Mutations in a minibinder against a Uma2 family endonuclease

The target is a Uma2 family endonuclease from a Chloroflexia bacterium, or possibly one domain of it.

Target sequence: MATTTTLSEQEYRELALSEPDRNWELWNGMPRAKPPMSMKHNAVSFLLGHFLQNQLERSVYRVNVNSDRARISSRAYYIPDVIVIPAAYQRVFEHDSRALGVYAKPLPFVAEVWSPSTGDYDITAKLPLYQGRGDLEIWFIHPSERTLTVWRKQPDGTYAEGHYTSGIVPVASLPNVTIDFDALLDG

Starting binder sequence: MSEREKKKARYFEAIEEAQKEIAKLQAKVSKSVDPDDLQEELDKNPEYIALQEKALSLIKKLMAVN

Predicted structure:
């Protein structure tokens, strides 16, 4: 197999900061700009973030949409469509205006919203990586099929899978947080 | 638009085109390969390797414009 030159972690971080007009991920050492997403994908992602933040105190949890990074390794950085971040994770960056939001620790909530431009490949590839990070609750939303799949980390380290097509869905990893799935898709 | 911005725009266009080609190849290979094996098959696919190397080369050129 031919040796492929890759981008170092430091070079990737420099790329992400210097070229902010694209959302750069790092896939096994190869940088990838997230493609433009559908209007529906963007609306669902924003509304989910909005609904989550409205139910969470920013002093405790912060919600980011298509912005900060989940780090798996020096060769793997992904930008989830929606994440909930313990505020303490961000306080280490508060005095560095150049810092990228990068989280190696488990996140309470990570969501991906399907879009034609990314298809099933990206979602399928990312699930085991988020589980390996120990993320507590992982949501995959398919707006056109109107489905939600939820993986919730159990005490034994495995993930329980749940499925929804409508209704009020609890975010088990967060205190007293629910999402009206119909409002999310139709709002 | 400055000459610097025009040069970066051309690199972005080429990078995005390479990424579209990569996505097409991923979709094509996925039709004949179990999802659990897909990345392994791609990593040994010569066309995939060449596209990844092309994209990386263009990205490094983009970074050098600064």
């Amino acid at each position: 197999m031919a040796t492929t030159t890759t981008l170092s972690e430091q070079e990737y971080r420099e790329l992400a900061l210097s070229e902010p007009d694209r959302n750069w991920e790092l896939w096994n050492g190869m940088p990838r700009a997230k493609p433009p997403m559908s209007m529906k994908h963007n609306a669902v992602s924003f509304l989910l973030g909005h609904f989550l933040q409205n139910q969470l105190e920013r002093s405790v949890y912060r919600v980011n949409v298509n912005s900060d990074r989940a780090r798996i390794s020096s060769r793997a950085y992904y930008i989830p469509d929606v994440i909930v971040i313990p505020a303490a994770y961000q306080r280490v960056f508060e005095h560095d205006s150049r810092a990228l939001g990068v989280y190696a620790k488990p996140l309470p909530f990570v969501a991906e919203v399907w879009s034609p431009s990314t298809g099933d490949y990206d979602i399928t590839a990312k699930l085991p990586l988020y589980q390996g990070r120990g993320d507590l609750e992982i949501w995959f939303i398919h707006p056109s099929e109107r489905t939600l799949t939820v993986w919730r980390k159990q005490p034994d380290g495995t993930y329980a899978e749940g499925h929804y097509t409508s209704g009020i869905v609890p975010v088990a990893s967060l205190p007293n947080v629910t999402i009206d799935f119909d409002a999310l898709l139709d709002g | 638009m400055s000459e610097r911005e025009k040069k970066k725009a051309r690199y972005f266009e080429a990078i995005e085109e390479a990424q579209k080609e990569i996505a097409k190849l991923q979709a094509k290979v996925s039709k004949s390969v179990d999802p659990d094996d897909l990345q392994e098959e791609l990593d040994k696919n010569p066309e995939y390797i060449a596209l990844q190397e092309k994209a990386l080369s263009l990205i490094k050129k983009l970074m050098a414009v600064n």

All structures and outcomes described here are computed, and none rests on a binding measurement.

1. The first variant carries E53T, in the binder's third helix, where the glutamate only grazes target T3. It is predicted to bind about as well as the starting design, which remains the running best. The threonine brushes target T4 and T5 instead, and binder Q19 gains a hydrogen bond to the backbone of target P31. Exchanging one glancing contact with the target's N-terminal end for another seems to matter little.

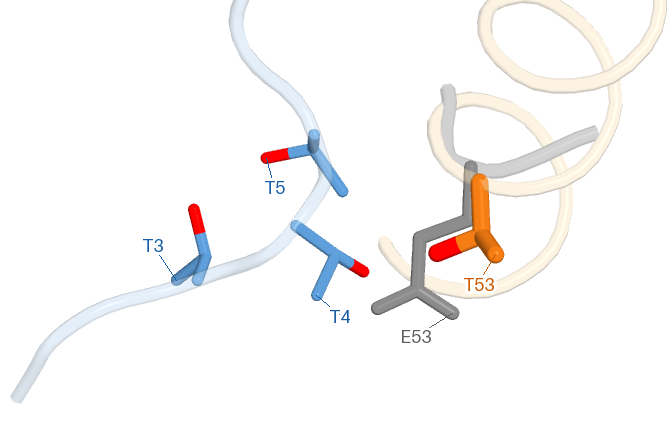
E53T beside target T3, T4 and T5, with the old side chain in gray, the new one in orange and the target's residues in blue. Dashes in these pictures mark polar contacts in a single prediction; a bond that most other predictions lack is treated as absent in the text.

2. N66D places a negative charge on the binder's last residue, a loop asparagine in faint contact with target S18 and E19. In the model, binding moves neither up nor down, and the mutation is not kept. The aspartate has no stable contact with the target, which suggests that the asparagine's contacts are worth little.

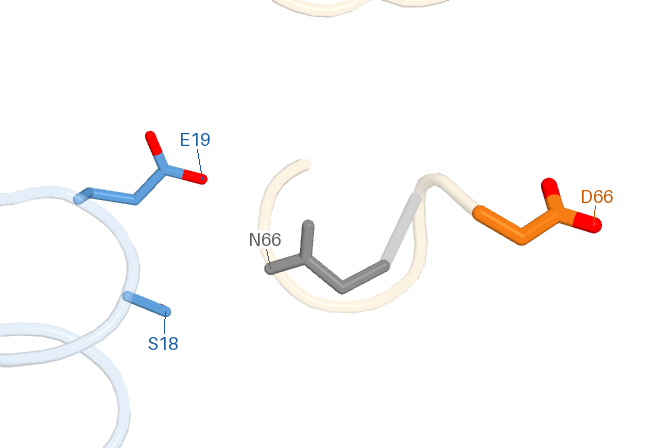
N66D with target S18 and E19.

3. L62N puts a polar amide in the third helix, replacing a leucine that lies against target E19. The predicted outcome is a loss of affinity, so the leucine stays. The asparagine scarcely reaches E19. Although glutamate is charged at its tip, its stem is nonpolar, and leucine probably covers that stem better. Asparagine is also less favorable in a helix.

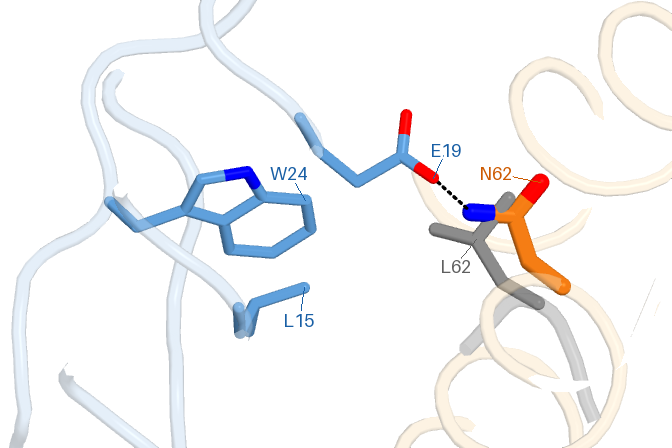
L62N with target L15, E19 and W24.

4. N66Y exchanges the terminal asparagine, with its light touch on target S18 and E19, for a large aromatic residue. Predicted binding worsens, and the variant is set aside. The tyrosine finds no lasting partner on the target. Since the aspartate has none either and is tolerated, the contacts do not explain this loss.

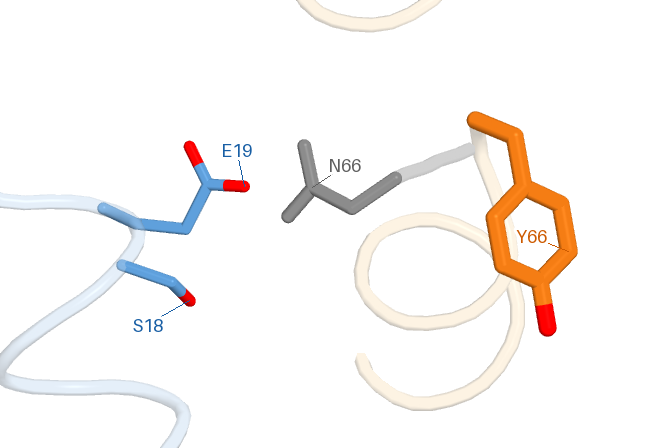
N66Y with target S18 and E19.

5. Q39L alters a glutamine in the second helix that forms a hydrogen bond with target Y121. According to the prediction, the variant binds less well than the running best, and the glutamine is retained. Leucine still rests against the tyrosine but has no polar group to offer it. Nonpolar contact at this position apparently cannot make up for the hydrogen bond.

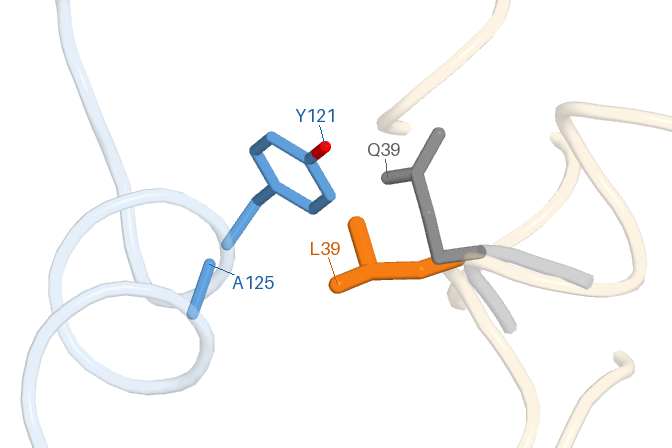
Q39L with target Y121 and A125.

6. L56T shortens a third-helix leucine that sits among target T5, T6, L7, M30 and P31. The variant is expected to bind about equally well and is not adopted. Threonine keeps T5, T6 and P31 but loses L7 and M30. Meanwhile, binder Q19 and K60 gain hydrogen bonds to the backbone of target A33 and T6, respectively. These may offset the lost packing, or the leucine may contribute less than its broad contact implies.

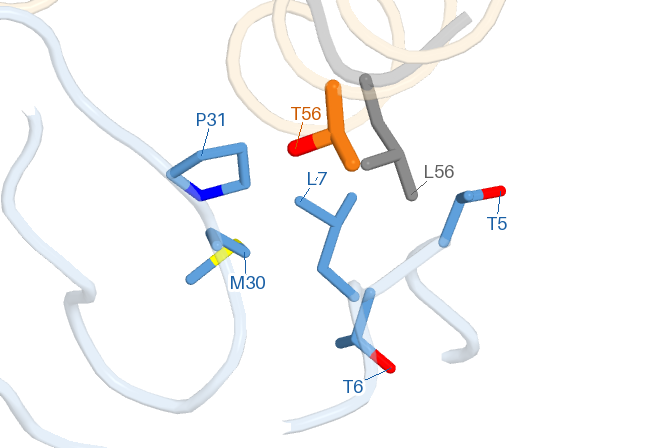
L56T with target T5, T6, L7, M30 and P31.

7. F12Q removes an aromatic ring in the first helix that lies across target E19, R22 and W24. Modelled binding neither rises nor falls relative to the running best, so the phenylalanine remains. The glutamine loses W24, stays against R22 and forms a hydrogen bond with E19. This patch mixes charged and aromatic side chains, and it seems to accept either a ring or a polar partner.

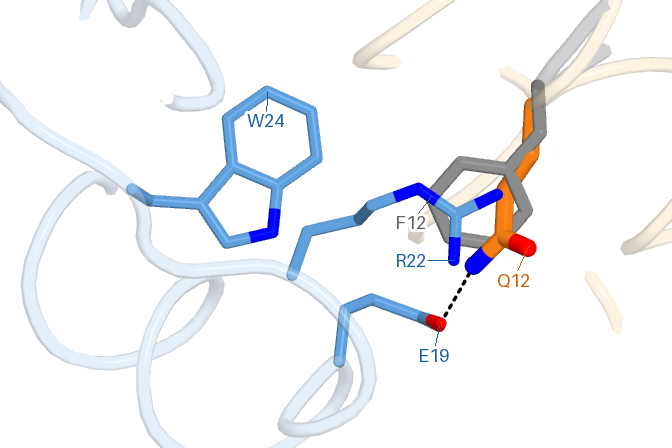
F12Q with target E19, R22 and W24.

8. I59T changes a third-helix isoleucine that nestles against target L15, W24 and P31. The prediction is no appreciable change in affinity, and the mutation is not carried forward. Threonine holds on to L15 and P31 while losing W24. Both residues branch at the beta carbon, so the smaller one may preserve the part of the fit that matters.

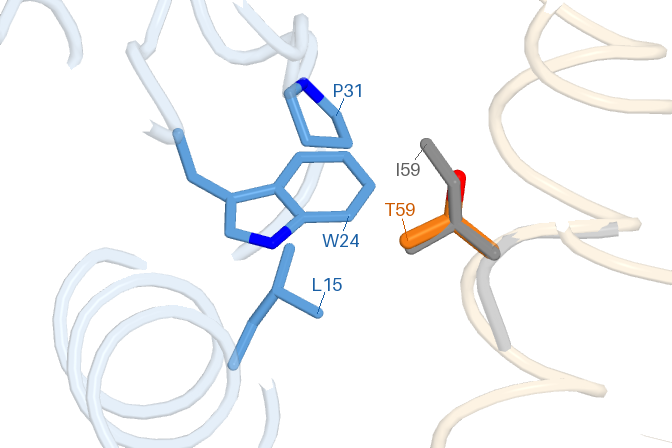
I59T with target L15, W24 and P31.

9. M63L replaces a methionine near the end of the third helix that contacts target L7, E11 and L15. Predicted binding worsens sharply, and the methionine stays. Leucine keeps L15 but trades L7 and E11 for E14. Binder L56 also loses target P31, and binder I59 loses target W24, although binder Q19 gains a hydrogen bond to the P31 backbone. The slender, flexible methionine probably reaches toward L7 in a way that a branched side chain cannot, and the poorer fit may unsettle its neighbors along the helix.

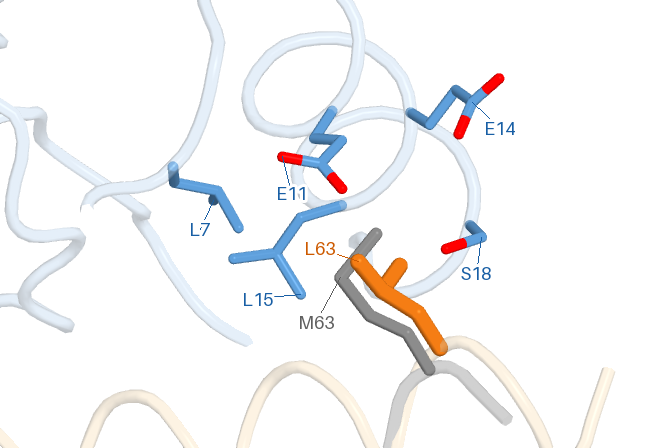
M63L with target L7, E11, E14, L15 and S18.

10. S30L enlarges a first-helix serine that has no consistent contact with the target. According to the prediction, this variant binds better, and it becomes the running best. The leucine reaches target D120, Y121 and T124, on a helix that binder Q26, L38 and Q39 already meet at Y121. It likely fills space that serine leaves empty and buries more surface around the tyrosine.

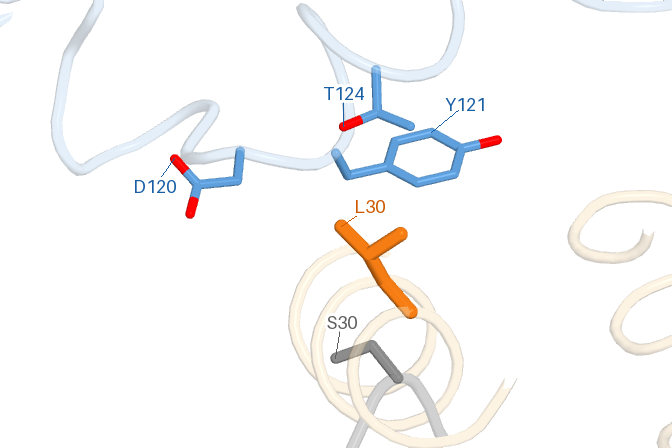
S30L with target D120, Y121 and T124.

11. P35M/L62F combines a mutation in the second helix, where proline touches target T124, with one in the third, where leucine lies against target E19. The variant is expected to bind less well than the running best, and neither mutation is kept. Both new residues reach further: the methionine meets target Y121, T124 and A125, and the phenylalanine meets L15, E19 and W24. Elsewhere, binder F12 gains target A33 but loses E19, binder E16 loses its salt bridge with target R22, and binder L30 loses target D120. The added bulk may displace useful contacts, although the loss cannot be assigned to either mutation alone.

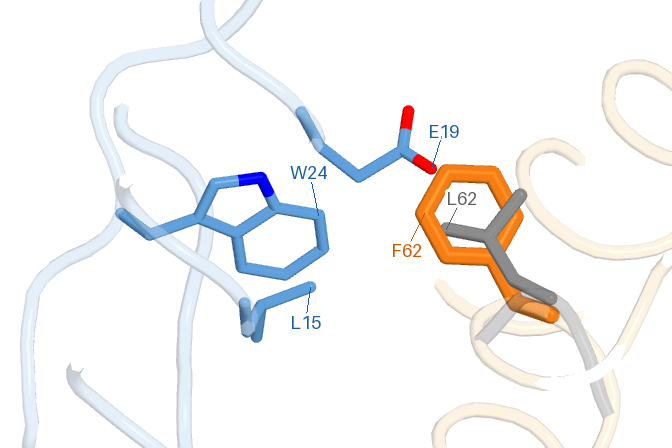
L62F with target L15, E19 and W24.

12. M63W introduces tryptophan in place of the methionine, which in the running best contacts target L7 and L15. Modelled binding moves downward, and the variant is dropped. The tryptophan lies against target E11, E14 and L15 and forms a hydrogen bond with S18, while binder Q19 gains one to the backbone of target A33. However, position 63 no longer reaches target L7, binder K60 loses L7 too, and binder F12 loses target E19. As with leucine, the shape of the side chain seems to suit this site poorly, despite the new contacts.

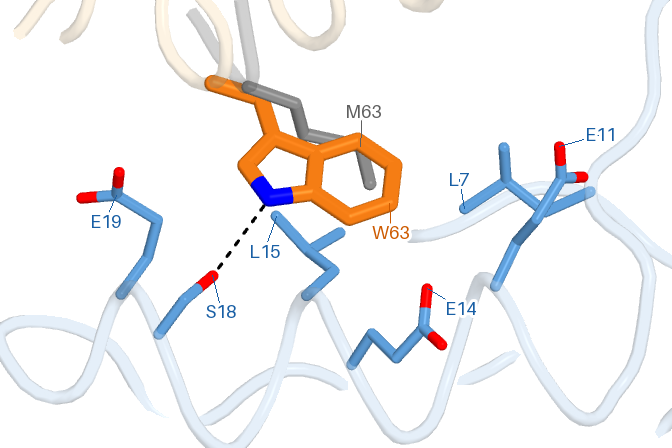
M63W with target L7, E11, E14, L15, S18 and E19.

13. M63L is now made in the design carrying S30L, again replacing the methionine that touches target L7 and L15. The predicted outcome is a loss of affinity, and methionine is retained. Leucine contacts only L15, and binder Q19 again bonds to the backbone of target P31. Every substitution at position 63 has given up L7, which supports the inference that reaching it is part of methionine's value.

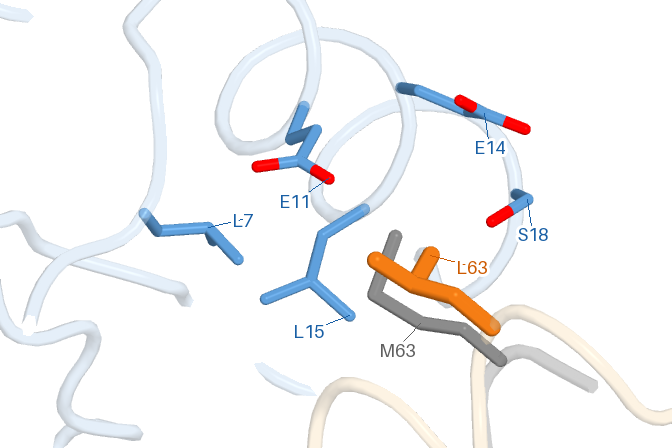
M63L with target L7, E11, E14, L15 and S18.

14. I59T is likewise repeated alongside S30L, where the isoleucine still meets target L15, W24 and P31. Predicted binding holds, and the running best is unchanged. Threonine once more keeps L15 and P31 and lets go of W24. The agreement between the two backgrounds suggests that contact with W24 from this position is dispensable.

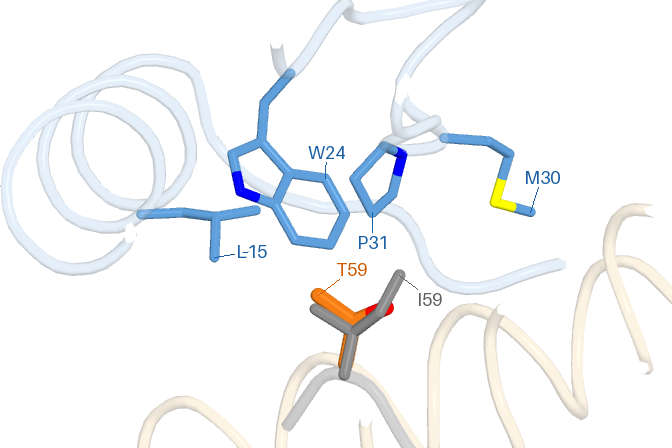
I59T with target L15, W24, M30 and P31.

15. K60T shortens a third-helix lysine that leans on target L7. According to the prediction, the variant binds much as the running best does, and it is not taken up. Threonine makes no persistent contact with the target. The lysine's contact therefore appears to add little, so the importance of L7 may depend on which side chain meets it.

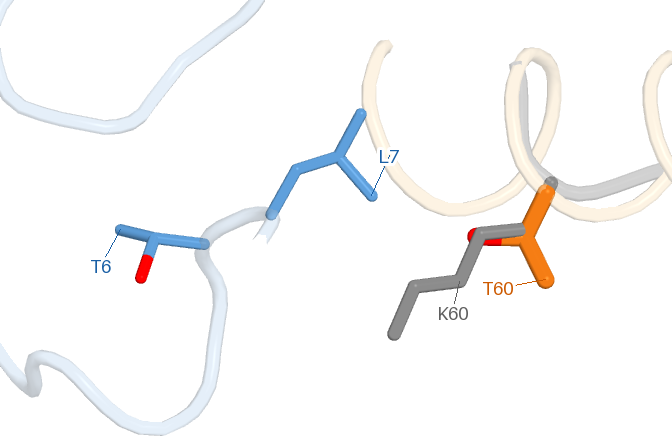
K60T with target T6 and L7.

16. A27N gives an amide to a first-helix alanine that makes no regular contact with the target. The variant is expected to bind better and becomes the running best, with S30L retained. The asparagine forms hydrogen bonds with the backbone of target T118, D120 and Y121, and also rests against Y121. An amide can both donate and accept hydrogen bonds, which probably suits the backbone exposed where the target's loop enters a helix. Binder Q19 also settles against target A33 and bonds to its backbone, but that bond has appeared in variants without any predicted gain, making the asparagine's own contacts the likelier cause.

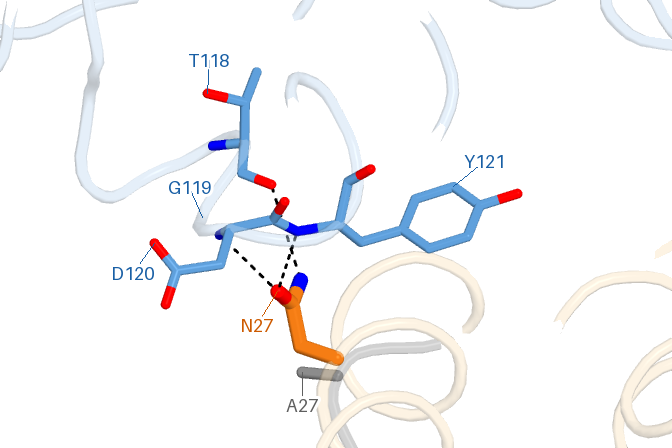
A27N with target T118, G119, D120 and Y121.

17. Q26E/I59V changes a first-helix glutamine lying against target Y121 and the third-helix isoleucine that contacts target L15, W24 and P31. Modelled binding moves upward, and both mutations enter the running best. The glutamate keeps Y121 and adds a salt bridge with target R32, while the smaller valine retains the isoleucine's partners. The new charge pair is a plausible source of the gain, given how tolerant position 59 has been, but no variant separates the two mutations.

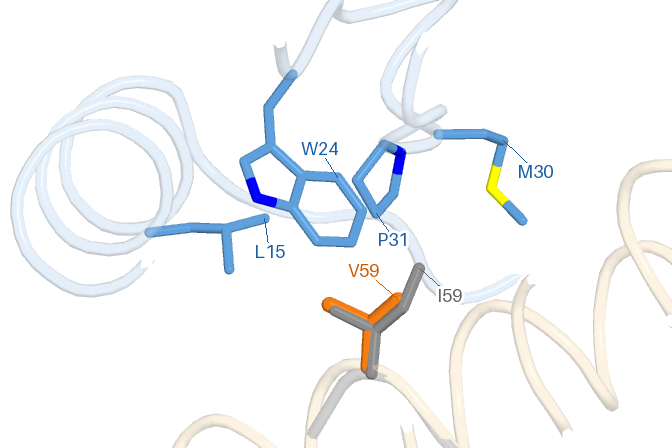
I59V with target L15, W24, M30 and P31.

18. K20G/S32A alters two first-helix residues, neither of which holds a contact with the target. The prediction is essentially unchanged affinity, and the pair is not kept. The glycine and alanine also stay clear of the target. Binder Q19 gains a hydrogen bond to the backbone of target P31 and loses its packing against A33, and binder K8 no longer lies against target E19. These shifts seem to be minor or to cancel.

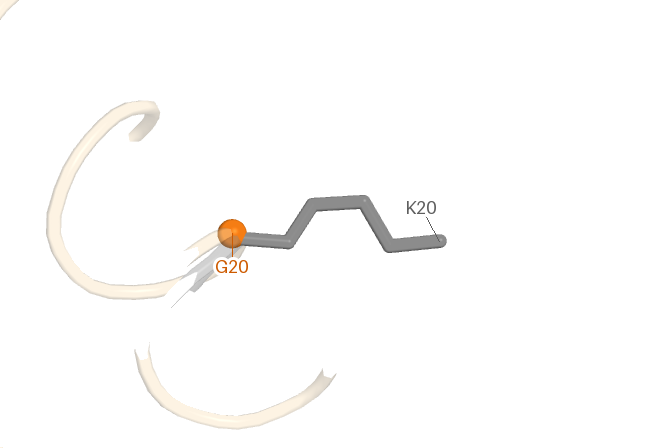
K20G, with no target residue near enough to be drawn.

The best design overall carries Q26E/A27N/S30L/I59V. It is predicted to bind far better than the starting design, and its interface is modelled with confidence.

Final binder sequence: MSEREKKKARYFEAIEEAQKEIAKLENKVLKSVDPDDLQEELDKNPEYIALQEKALSLVKKLMAVN

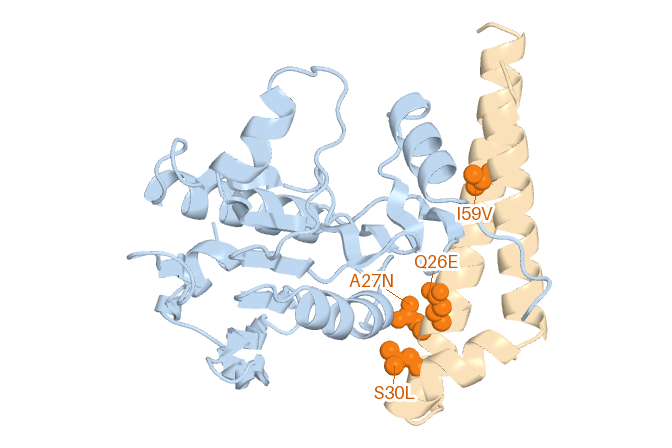
The final complex, with the target in pale blue, the binder in pale orange and the side chains that differ from the start as orange spheres.

The predictions favor a binder that closely surrounds target Y121. That means a hydrophobic leucine at binder position 30, an asparagine at 27 to bond with the backbone of target T118, D120 and Y121, and a hydrogen-bonding glutamine at 39, with binder L38 and L42 also against the tyrosine. Glutamate at 26, facing target R32, is favored together with valine at 59. The clearest single gains come from giving small, unengaged residues a side chain that reaches this part of the target.

On the patch formed by target L7, L15, E19, W24 and P31, the predictions favor methionine at binder position 63, leucine at 62 and a beta-branched residue at 59. Binder K8 and E16 supply salt bridges to target E19 and R22, though neither is tested by mutation. Positions 12, 53, 56 and 60 tolerate the polar replacements tried. The changes to avoid, by these predictions, are leucine or tryptophan at 63, asparagine at 62, leucine at 39, tyrosine at 66 and the P35M/L62F pair, whose wider contacts come at the expense of existing ones.